The target is the Transposase IS200 like protein from Verrucomicrobiota.

Target sequence: MHLPHLTPFSRHPLLFITCCTAGRKPLLASANAHALLESIWRKSAAIDGWYVGYYLLMPDHVHFFARPAHTAKLLSAWIKSWKSISSRRLMADGLTIAPVWQADYFDHFIRTSSSYREKCEYVKNNPVRKNLSLDSAGWPYQGTLHELKFENAG

Starting minibinder sequence: QFESLFDLLDDYIRRNGNHRQRRFLHRHARDFRRFFRFAFRENGHHRHFDEDDAEFLRDQFGDEFGDEYGEDEFDEFIRLVIEALQ

Backbone model:
């Protein structure tokens, strides 16, 4: 039995990914961090083959959903690349010091569109649960870059 | 002291939780082991599982657990995780 490959994927896998700052430093909940990460991730599809969907920045971590094209870089290589680029840009303020990111990441497969919607709702509520925002819509450090769909549902 | 945080949690849930909570833990055992490695890796020293770590668990597993067993049972599961790993 081939559990991970029992059926051929006619649609690309979708991943829920979490990355933390080194030492949980509160570096990310700002207009500057938001703009630079969004800029980097917006180019990821063309450069790395990775489509970032919904994302949310908390002070010390990011959550984002991503899907690879069949030509994508390995997940670990892509994440290492955007961590490297974002570290240099964050350190340009002269106040942020290396390391910026924890080296690891946590990834979790999303298998259905309903699971994707539900996880998005849990993530959107992060700032409310941490008393950083009165509601999820009021949190500015979030966005959606690509609409991630489950192809071949029929 | 302990071979892994997962084994510590598994023993605690066996003694203090219910079999739905333990079944969920075992169904996702690989992900829980990976999560604990992620959550504790940068601080490598003796630290406790805290509310920020619990929020990561909610983000990863809250939908599946809540849909299957209910939100109240998931809240209790989280409380047990905090207790076990304090």
């Amino acid at each position: 039995m081939h559990l991970p490959h029992l059926t051929p994927f006619s649609r690309h896998p979708l991943l829920f990914i979490t990355c933390c700052t080194a030492g949980r430093k509160p570096l990310l909940a700002s207009a500057n961090a938001h703009a630079l990460l969004e800029s980097i991730w917006r180019k990821s599809a063309a450069i790395d083959g990775w489509y970032v969907g919904y994302y949310l920045l908390m002070p010390d971590h990011v959550h984002f959903f991503a899907r690879p094209a069949h030509t994508a870089k390995l997940l670990s290589a892509w994440i290492k690349s955007w961590k490297s680029i974002s570290s240099r840009r964050l350190m340009a303020d002269g106040l942020t010091i290396a390391p910026v990111w924890q080296a690891d990441y946590f990834d979790h497969f999303i298998r259905t569109s309903s699971s994707y919607r539900e996880k998005c709702e849990y993530v959107k509520n992060n700032p409310v649960r941490k008393n950083l925002s009165l509601d999820s819509a009021g949190w500015p450090y979030q966005g959606t870059l690509h609409e991630l769909k489950f192809e071949n549902a029929g | 002291q302990f071979e892994s945080l997962f084994d510590l949690l598994d023993d605690y849930i066996r003694r203090n939780g219910n079999h739905r909570q333990r079944r969920f833990l075992h169904r996702h055992a690989r992900d829980f082991r990976r999560f604990f490695r992620f959550a504790f890796r940068e601080n490598g020293h003796h630290r406790h599982f805290d509310e920020d770590d619990a929020e990561f668990l909610r983000d990863q597993f809250g939908d599946e657990f809540g849909d299957e067993y209910g939100e109240d049972e998931f809240d209790e599961f989280i409380r047990l995780v905090i207790e076990a790993l304090q």

All structures and binding outcomes described here come from computation, and none has been measured.

## Step 1: Asp63Ala

Asp63Ala, in the binder's third helix, leaves predicted affinity essentially unchanged, so the starting design remains the running best. Asp63 forms a salt bridge with target Lys119 but also lies near the like-charged Glu118. Alanine gives up both the attraction and the repulsion, while binder Glu64 takes over the salt bridge, which may explain the even result.

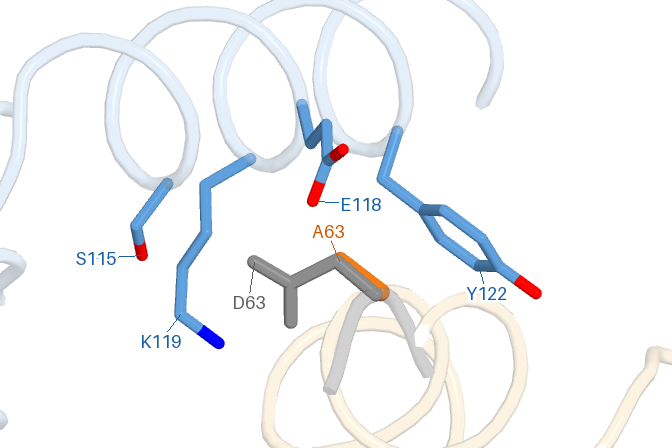
Asp63Ala, with the old side chain in gray, the new one in orange, and target Ser115, Glu118, Lys119 and Tyr122 in blue. Throughout, dashed lines are the polar contacts of just the one model drawn; a bond that most other predictions lack is treated as absent in the text.

## Step 2: Phe35Val/Asp59Tyr/Gly62His

With Phe35Val/Asp59Tyr/Gly62His, predicted affinity is far lower, and the mutations are discarded. In the running best, Phe35 rests against target Phe106, and the Gly62 backbone hydrogen-bonds to target Tyr122. Asp59 hydrogen-bonds to target His63 and Asn126 and pairs with Arg129, a charged interaction tyrosine cannot reproduce. The variant has no reliable bound structure, and the loss cannot be assigned to one mutation.

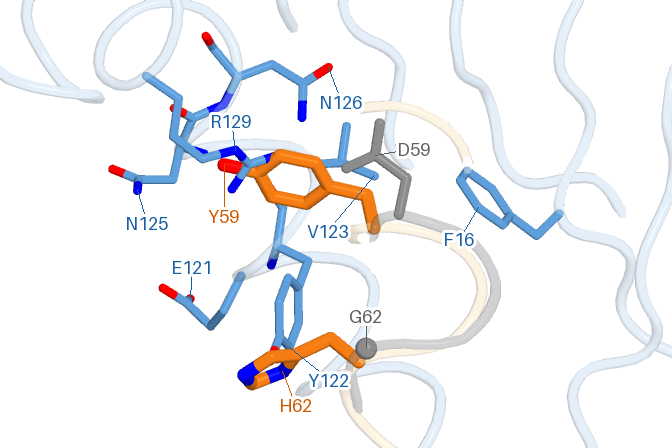
Asp59Tyr and Gly62His, laid onto the earlier pose near target Phe16, Tyr122, Asn126 and Arg129.

## Step 3: Phe38His

Phe38His, in the second helix, is expected to reduce affinity greatly and is not kept. Phe38 lies across target Thr18, Cys20, Asp104, Tyr105 and Phe106. With histidine, the binder can no longer be placed with confidence, suggesting that this patch of strand and loop needs a hydrophobic ring more than a smaller, polar one.

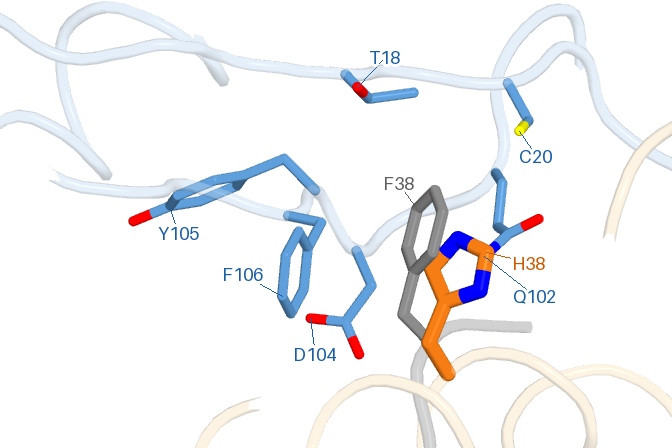
Phe38His, laid onto the earlier pose beside target Thr18, Cys20, Asp104, Tyr105 and Phe106.

## Step 4: Gln60His

The Gln60His variant is predicted to bind more tightly and becomes the running best. Gln60, in the third helix, touches target Phe16 and Phe106 and hydrogen-bonds to Thr18 and His108. Histidine preserves these interactions and adds packing and a backbone hydrogen bond with target His108. Its flat, polar ring probably suits a site that combines aromatic surfaces with hydrogen-bonding partners.

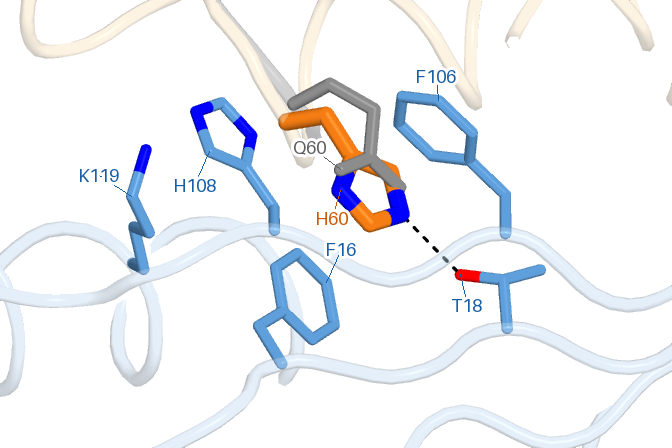
Gln60His among target Phe16, Thr18, Phe106, His108 and Lys119.

## Step 5: Asp63Ala/Glu64Asp/Asp67Glu

Predicted affinity increases with Asp63Ala/Glu64Asp/Asp67Glu, and all three join the running best. Ala63 sheds the repulsion from target Glu118. Where Glu64 only grazed the target, Asp64 inherits the bonds to target Ser115 and Lys119. The longer Glu67 reaches target Thr112 and Ser114, though it remains near Glu118. Asp63Ala alone was neutral earlier, so the benefit may lie in the other mutations or in the combination.

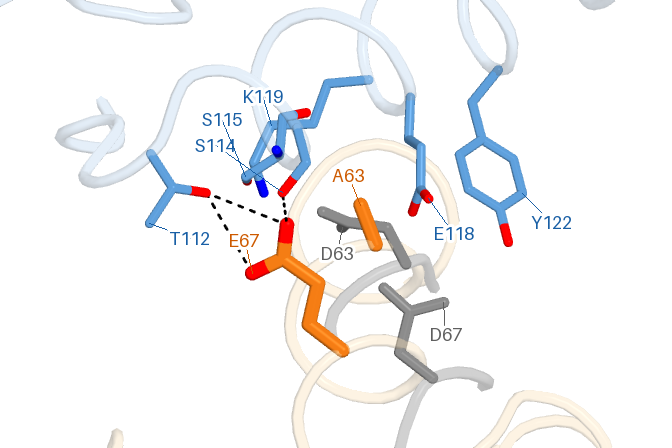
Asp63Ala and Asp67Glu beside target Thr112, Ser114, Ser115, Glu118 and Lys119.

## Step 6: Arg41His

Arg41His makes little difference to predicted affinity, and the running best stands. In the second helix, Arg41 forms a salt bridge with target Asp104. Histidine replaces this with a hydrogen bond and lies against target Gln102 and Asp104, apparently an even exchange.

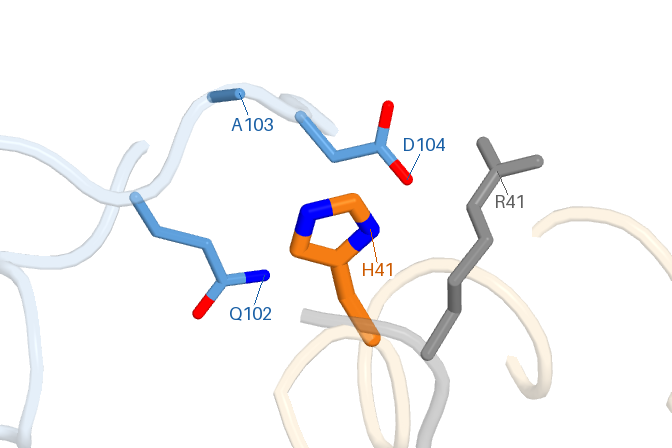
Arg41His near target Gln102, Ala103 and Asp104.

## Step 7: Asp50Ser/His60Leu/Glu67Asp

Asp50Ser/His60Leu/Glu67Asp comes out far behind in the prediction and is dropped. Loop position 50 has no lasting target contact in either form. Leu60 still touches target Thr18 and Phe106, but it cannot make side-chain hydrogen bonds and loses Phe16 and His108. Asp67 no longer reaches target Thr112 and Ser114, and the second helix's contacts rearrange. His60Leu is a plausible cause, though it is not isolated here.

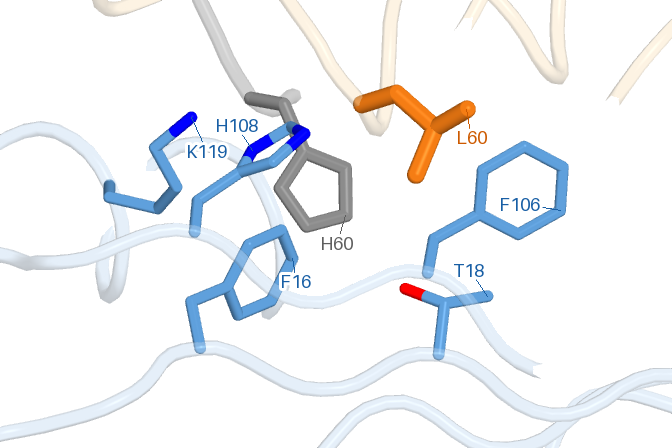
His60Leu with target Phe16, Thr18, Phe106, His108 and Lys119.

## Step 8: Glu55Asp/Phe56Leu/Gly62Val

After Glu55Asp/Phe56Leu/Gly62Val, predicted affinity is about level, so none is adopted at this step. The acid at position 55 switches its salt bridge from target Arg129 to Lys130. Phe56 covers target Thr18, Cys20, Arg24, His61 and His63, whereas leucine retains only His61. Val62 supplies a side chain against target Tyr122, which may offset the lost packing.

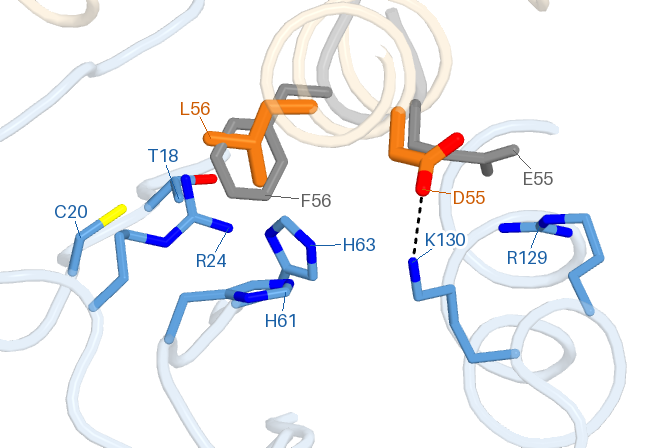
Phe56Leu and Glu55Asp with target Cys20, Arg24, His61, Arg129 and Lys130.

## Step 9: Phe56Met

The Phe56Met variant is predicted to bind about as tightly as the running best, which stays in place. Methionine keeps contact with target Thr18, Cys20 and His61 while releasing Arg24 and His63. A flexible hydrophobic chain seems sufficient here, with no need for an aromatic ring.

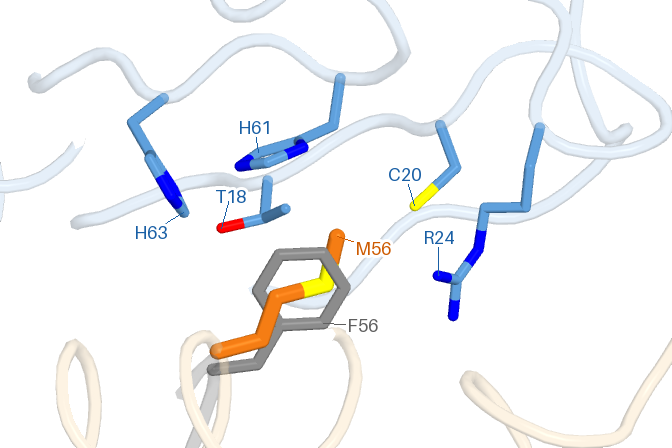
Phe56Met beside target Thr18, Cys20, Arg24, His61 and His63.

## Step 10: Glu55Trp/Phe61Thr/Glu71Gln

Predicted affinity decreases sharply with Glu55Trp/Phe61Thr/Glu71Gln, and the set is rejected. Tryptophan removes the charge that pairs with target Arg129, and threonine removes the ring that sits against target Phe106 and His108. Glu71, in the fourth helix, only brushes target Tyr122. The first two mutations look the likelier causes, but no dependable model of the complex emerges to check this.

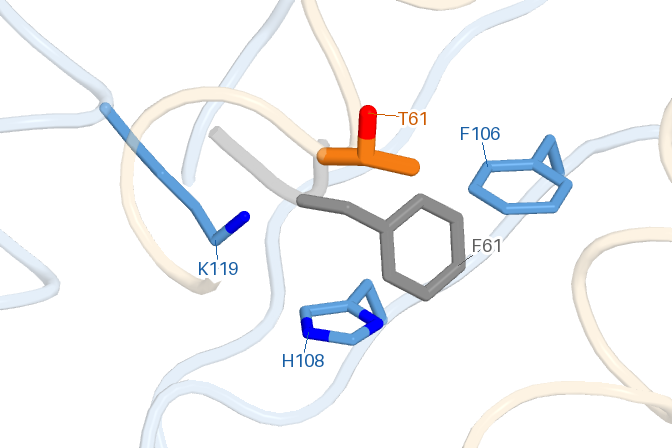
Phe61Thr with target Phe106, His108 and Lys119.

## Step 11: His60Met

His60Met is predicted to bind much more weakly, so histidine stays. Like leucine in step 7, methionine touches target Thr18 and Phe106 but loses the hydrogen bonds to Thr18 and His108 and the packing with Phe16 and His108. This time the mutation stands alone. Since glutamine and histidine both make those interactions, the site appears to need polar groups as well as bulk.

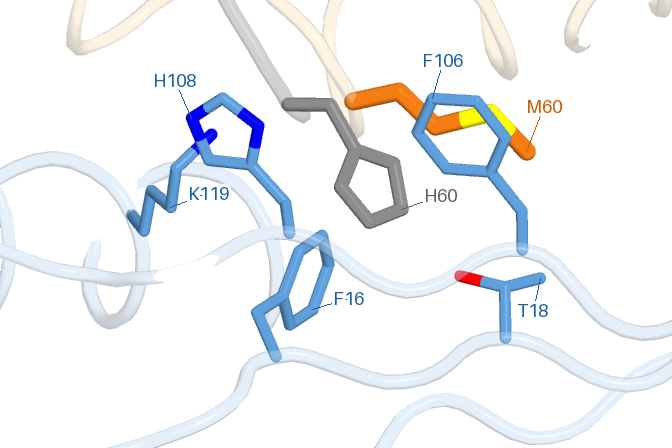
His60Met among target Phe16, Thr18, Phe106, His108 and Lys119.

## Step 12: Phe56Leu/Gly62Val/Glu73Gly

Phe56Leu/Gly62Val/Glu73Gly comes out ahead in the prediction and becomes the running best. As in step 8, Leu56 touches only target His61 and Val62 meets target Tyr122. Binder Asp59 also shifts its packing from target Phe16 to Tyr122. Position 73, in the fourth helix, has no persistent target contact before or after, so the contacts do not readily explain why this combination fares better than that of step 8.

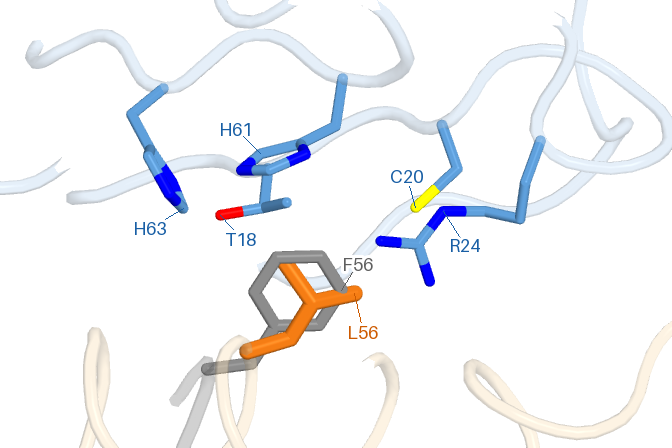
Phe56Leu beside target Thr18, Cys20, Arg24, His61 and His63.

## Step 13: Arg41Ser/Phe61Asn/Asp64Lys

Arg41Ser/Phe61Asn/Asp64Lys is expected to reduce affinity substantially and is set aside. Position 41 is marginal to the interface in both forms. Asn61 loses the aromatic packing against target Phe106 and His108, while Lys64 reverses the charge that paired with target Lys119 and finds no stable partner. Either loss could account for the decline.

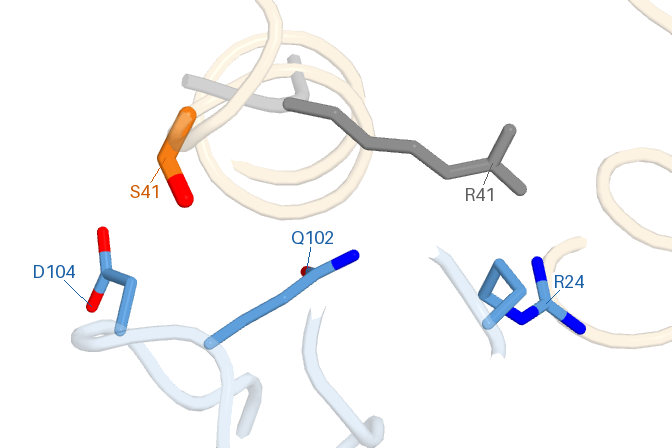
Arg41Ser near target Arg24, Gln102 and Asp104.

## Step 14: Arg37His/Phe40Val/Asp64Phe

For Arg37His/Phe40Val/Asp64Phe, predicted affinity is much lower, and the running best is retained. Arg37 only skims target Asp104, and neither His37 nor either residue at position 40 holds a target contact. Phe64 exchanges the salt bridge to target Lys119 for packing with His108, Ile110 and Lys119. Binder His60 and Phe61 both lose interactions with target His108, so the new ring may crowd its neighbours, although the other mutations could also contribute.

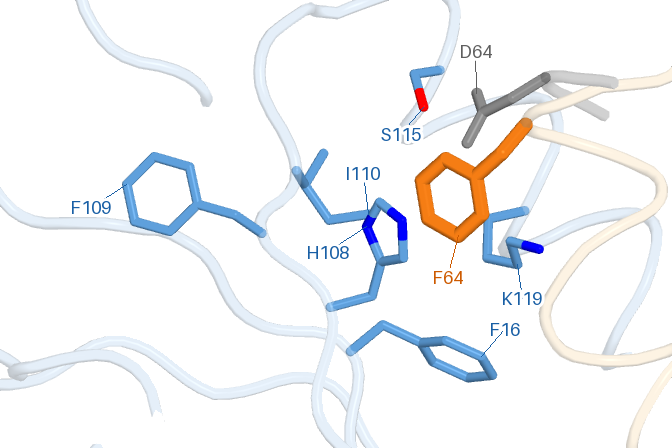
Asp64Phe with target His108, Ile110, Ser115 and Lys119.

## Step 15: Ser4Thr/Arg41His/Glu42Leu/Glu55Asp

Ser4Thr/Arg41His/Glu42Leu/Glu55Asp is expected to enhance affinity, and all four mutations are carried forward. Position 4 stays out of the interface. His41 hydrogen-bonds to target Asp104, and Asp55 pairs with target Lys130, replacing residues that now make only glancing contact. Unlike Glu42, Leu42 settles against target Cys20, Arg24 and Gln102, while binder Phe38 withdraws from Thr18 and Cys20. Arg41His and Glu55Asp appeared in neutral variants earlier, making the new leucine packing an attractive but unproven explanation.

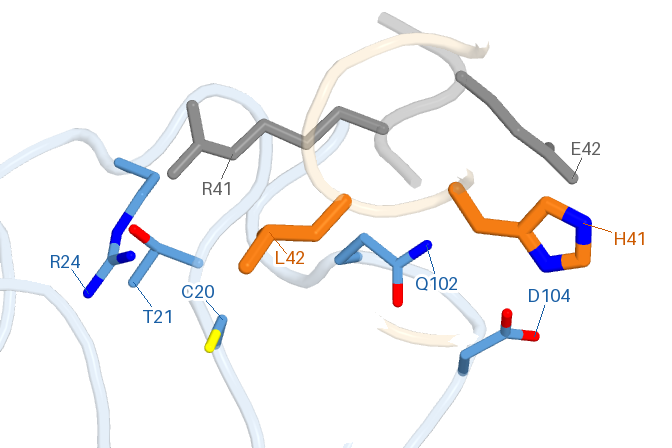
Arg41His and Glu42Leu with target Cys20, Arg24, Gln102 and Asp104.

## Step 16: Phe40Thr

Phe40Thr lowers predicted affinity markedly and is not adopted. Neither side chain holds a contact with the target, and the interface changes give no explanation. Phe40 may support the binder's own fold, which would also fit the decline in step 14, where it was replaced by valine.

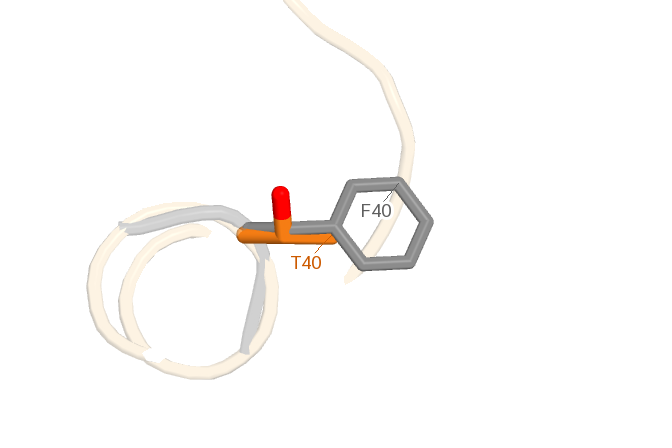
Phe40Thr, with no target residue close enough to be drawn.

## Step 17: Leu56Pro

With Leu56Pro, the design is predicted to bind far more weakly, and leucine is kept. Proline retains target His61 and adds Cys20 and Arg24, but binder Leu42 and Asp53 lose their hold on Arg24, and binder Phe35 leaves target Phe106. Proline lacks the backbone amide hydrogen that helices use, so it probably distorts the third helix where phenylalanine, methionine and leucine all fit.

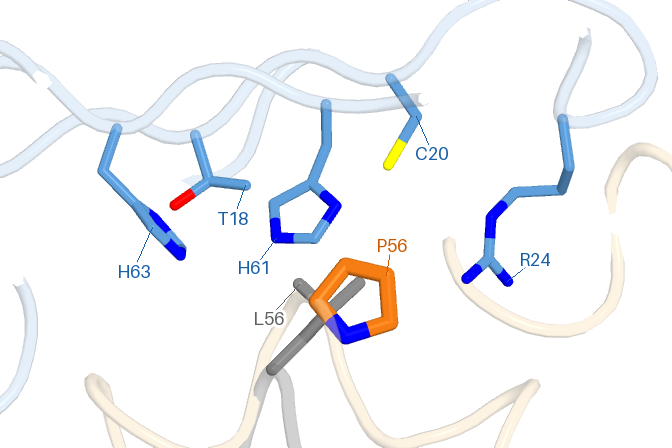
Leu56Pro beside target Thr18, Cys20, Arg24, His61 and His63.

## Step 18: Phe35Met/Leu42Val/Asp55Lys/Asp64Ser

Phe35Met/Leu42Val/Asp55Lys/Asp64Ser falls well behind in the prediction and is discarded. Met35 still meets target Phe106, but the shorter Val42 loses Cys20 and hardly reaches Arg24 or Gln102. Lys55 puts a positive charge where aspartate paired with target Lys130, and Ser64 trades the bonds to Ser115 and Lys119 for contact with His108. The binder also shifts on the target, so several losses may be acting together.

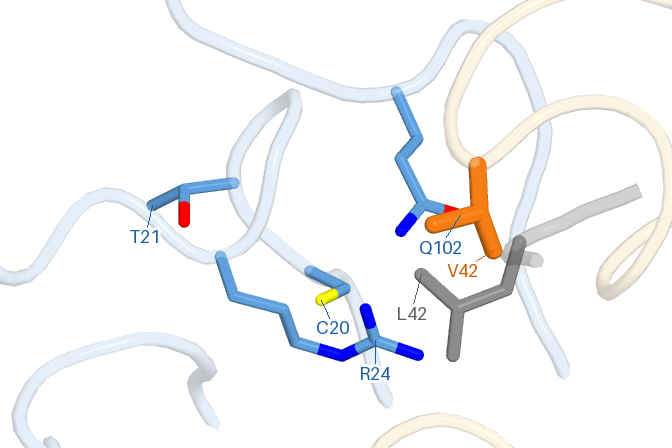
Leu42Val near target Cys20, Thr21, Arg24 and Gln102.

## Step 19: Leu56Ile/Arg58Lys/Asp59Glu

Predicted affinity decreases steeply with Leu56Ile/Arg58Lys/Asp59Glu, leaving the running best unchanged. Ile56 touches target Thr18 instead of His61, and Lys58 rests on target Tyr122 as arginine did. Glu59 keeps the bonds to target Asn126 and Arg129 and packs more widely, but loses the hydrogen bond to His63. That loss, or isoleucine's poorer suitability for a helix, may outweigh the extra contact.

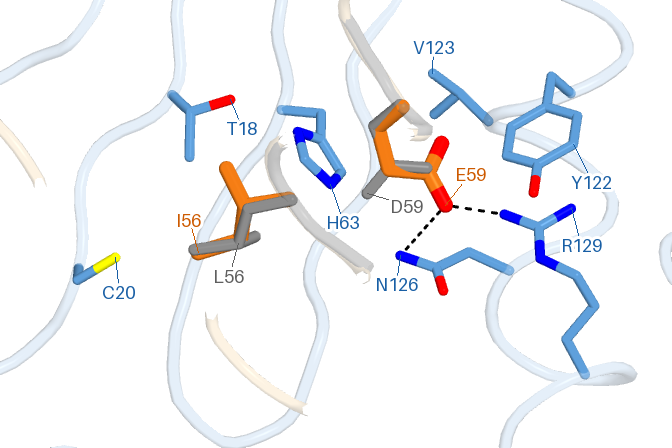
Asp59Glu and Leu56Ile with target Thr18, His63, Tyr122, Asn126 and Arg129.

## What the predictions favor

The best design overall is that of step 15, which combines the mutations of steps 4, 5, 12 and 15. Its predicted affinity is much higher than that of the start, and its interface is modelled with confidence.

Final sequence: QFETLFDLLDDYIRRNGNHRQRRFLHRHARDFRRFFRFAFHLNGHHRHFDEDDADLLRDHFVADFGEEYGEDGFDEFIRLVIEALQ

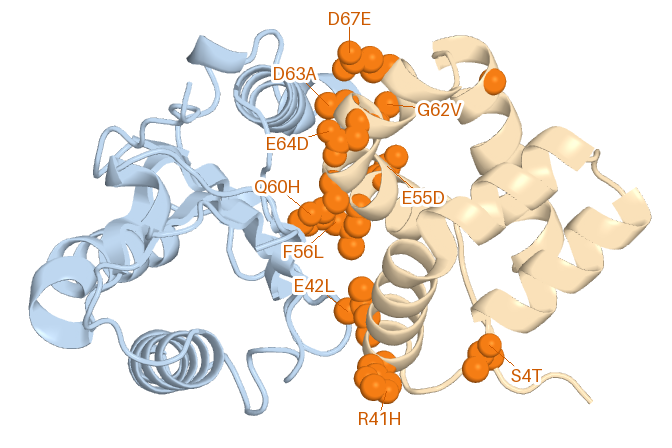
The final complex, with the target in pale blue, the binder in pale orange, and side chains that differ from the start as orange spheres.

The predictions favor a binder whose second and third helices gather around target Phe106, using the rings of Phe35, Phe38, His60 and Phe61. The clearest evidence supports a hydrophobic ring at binder position 38 and a hydrogen-bonding side chain at position 60, where histidine does best. Position 56 accepts phenylalanine, methionine or leucine. Leu42 against target Cys20 and Val62 against target Tyr122 belong to favored combinations, though neither is tested alone.

Around this center, the modelled interface matches charges. Binder Asp53 faces target Arg24, Asp52 and Asp55 face Lys130, Asp59 faces Arg129, and Asp64 faces Lys119, while binder Arg34 pairs with target Asp107. Variants that remove the acid at position 55, 59 or 64 all fare badly, although each carries other mutations.

The predictions argue against histidine at position 38, purely hydrophobic chains at 60, proline at 56 and, less certainly, small polar residues at 61. They also favor keeping Phe40, which appears to matter without touching the target.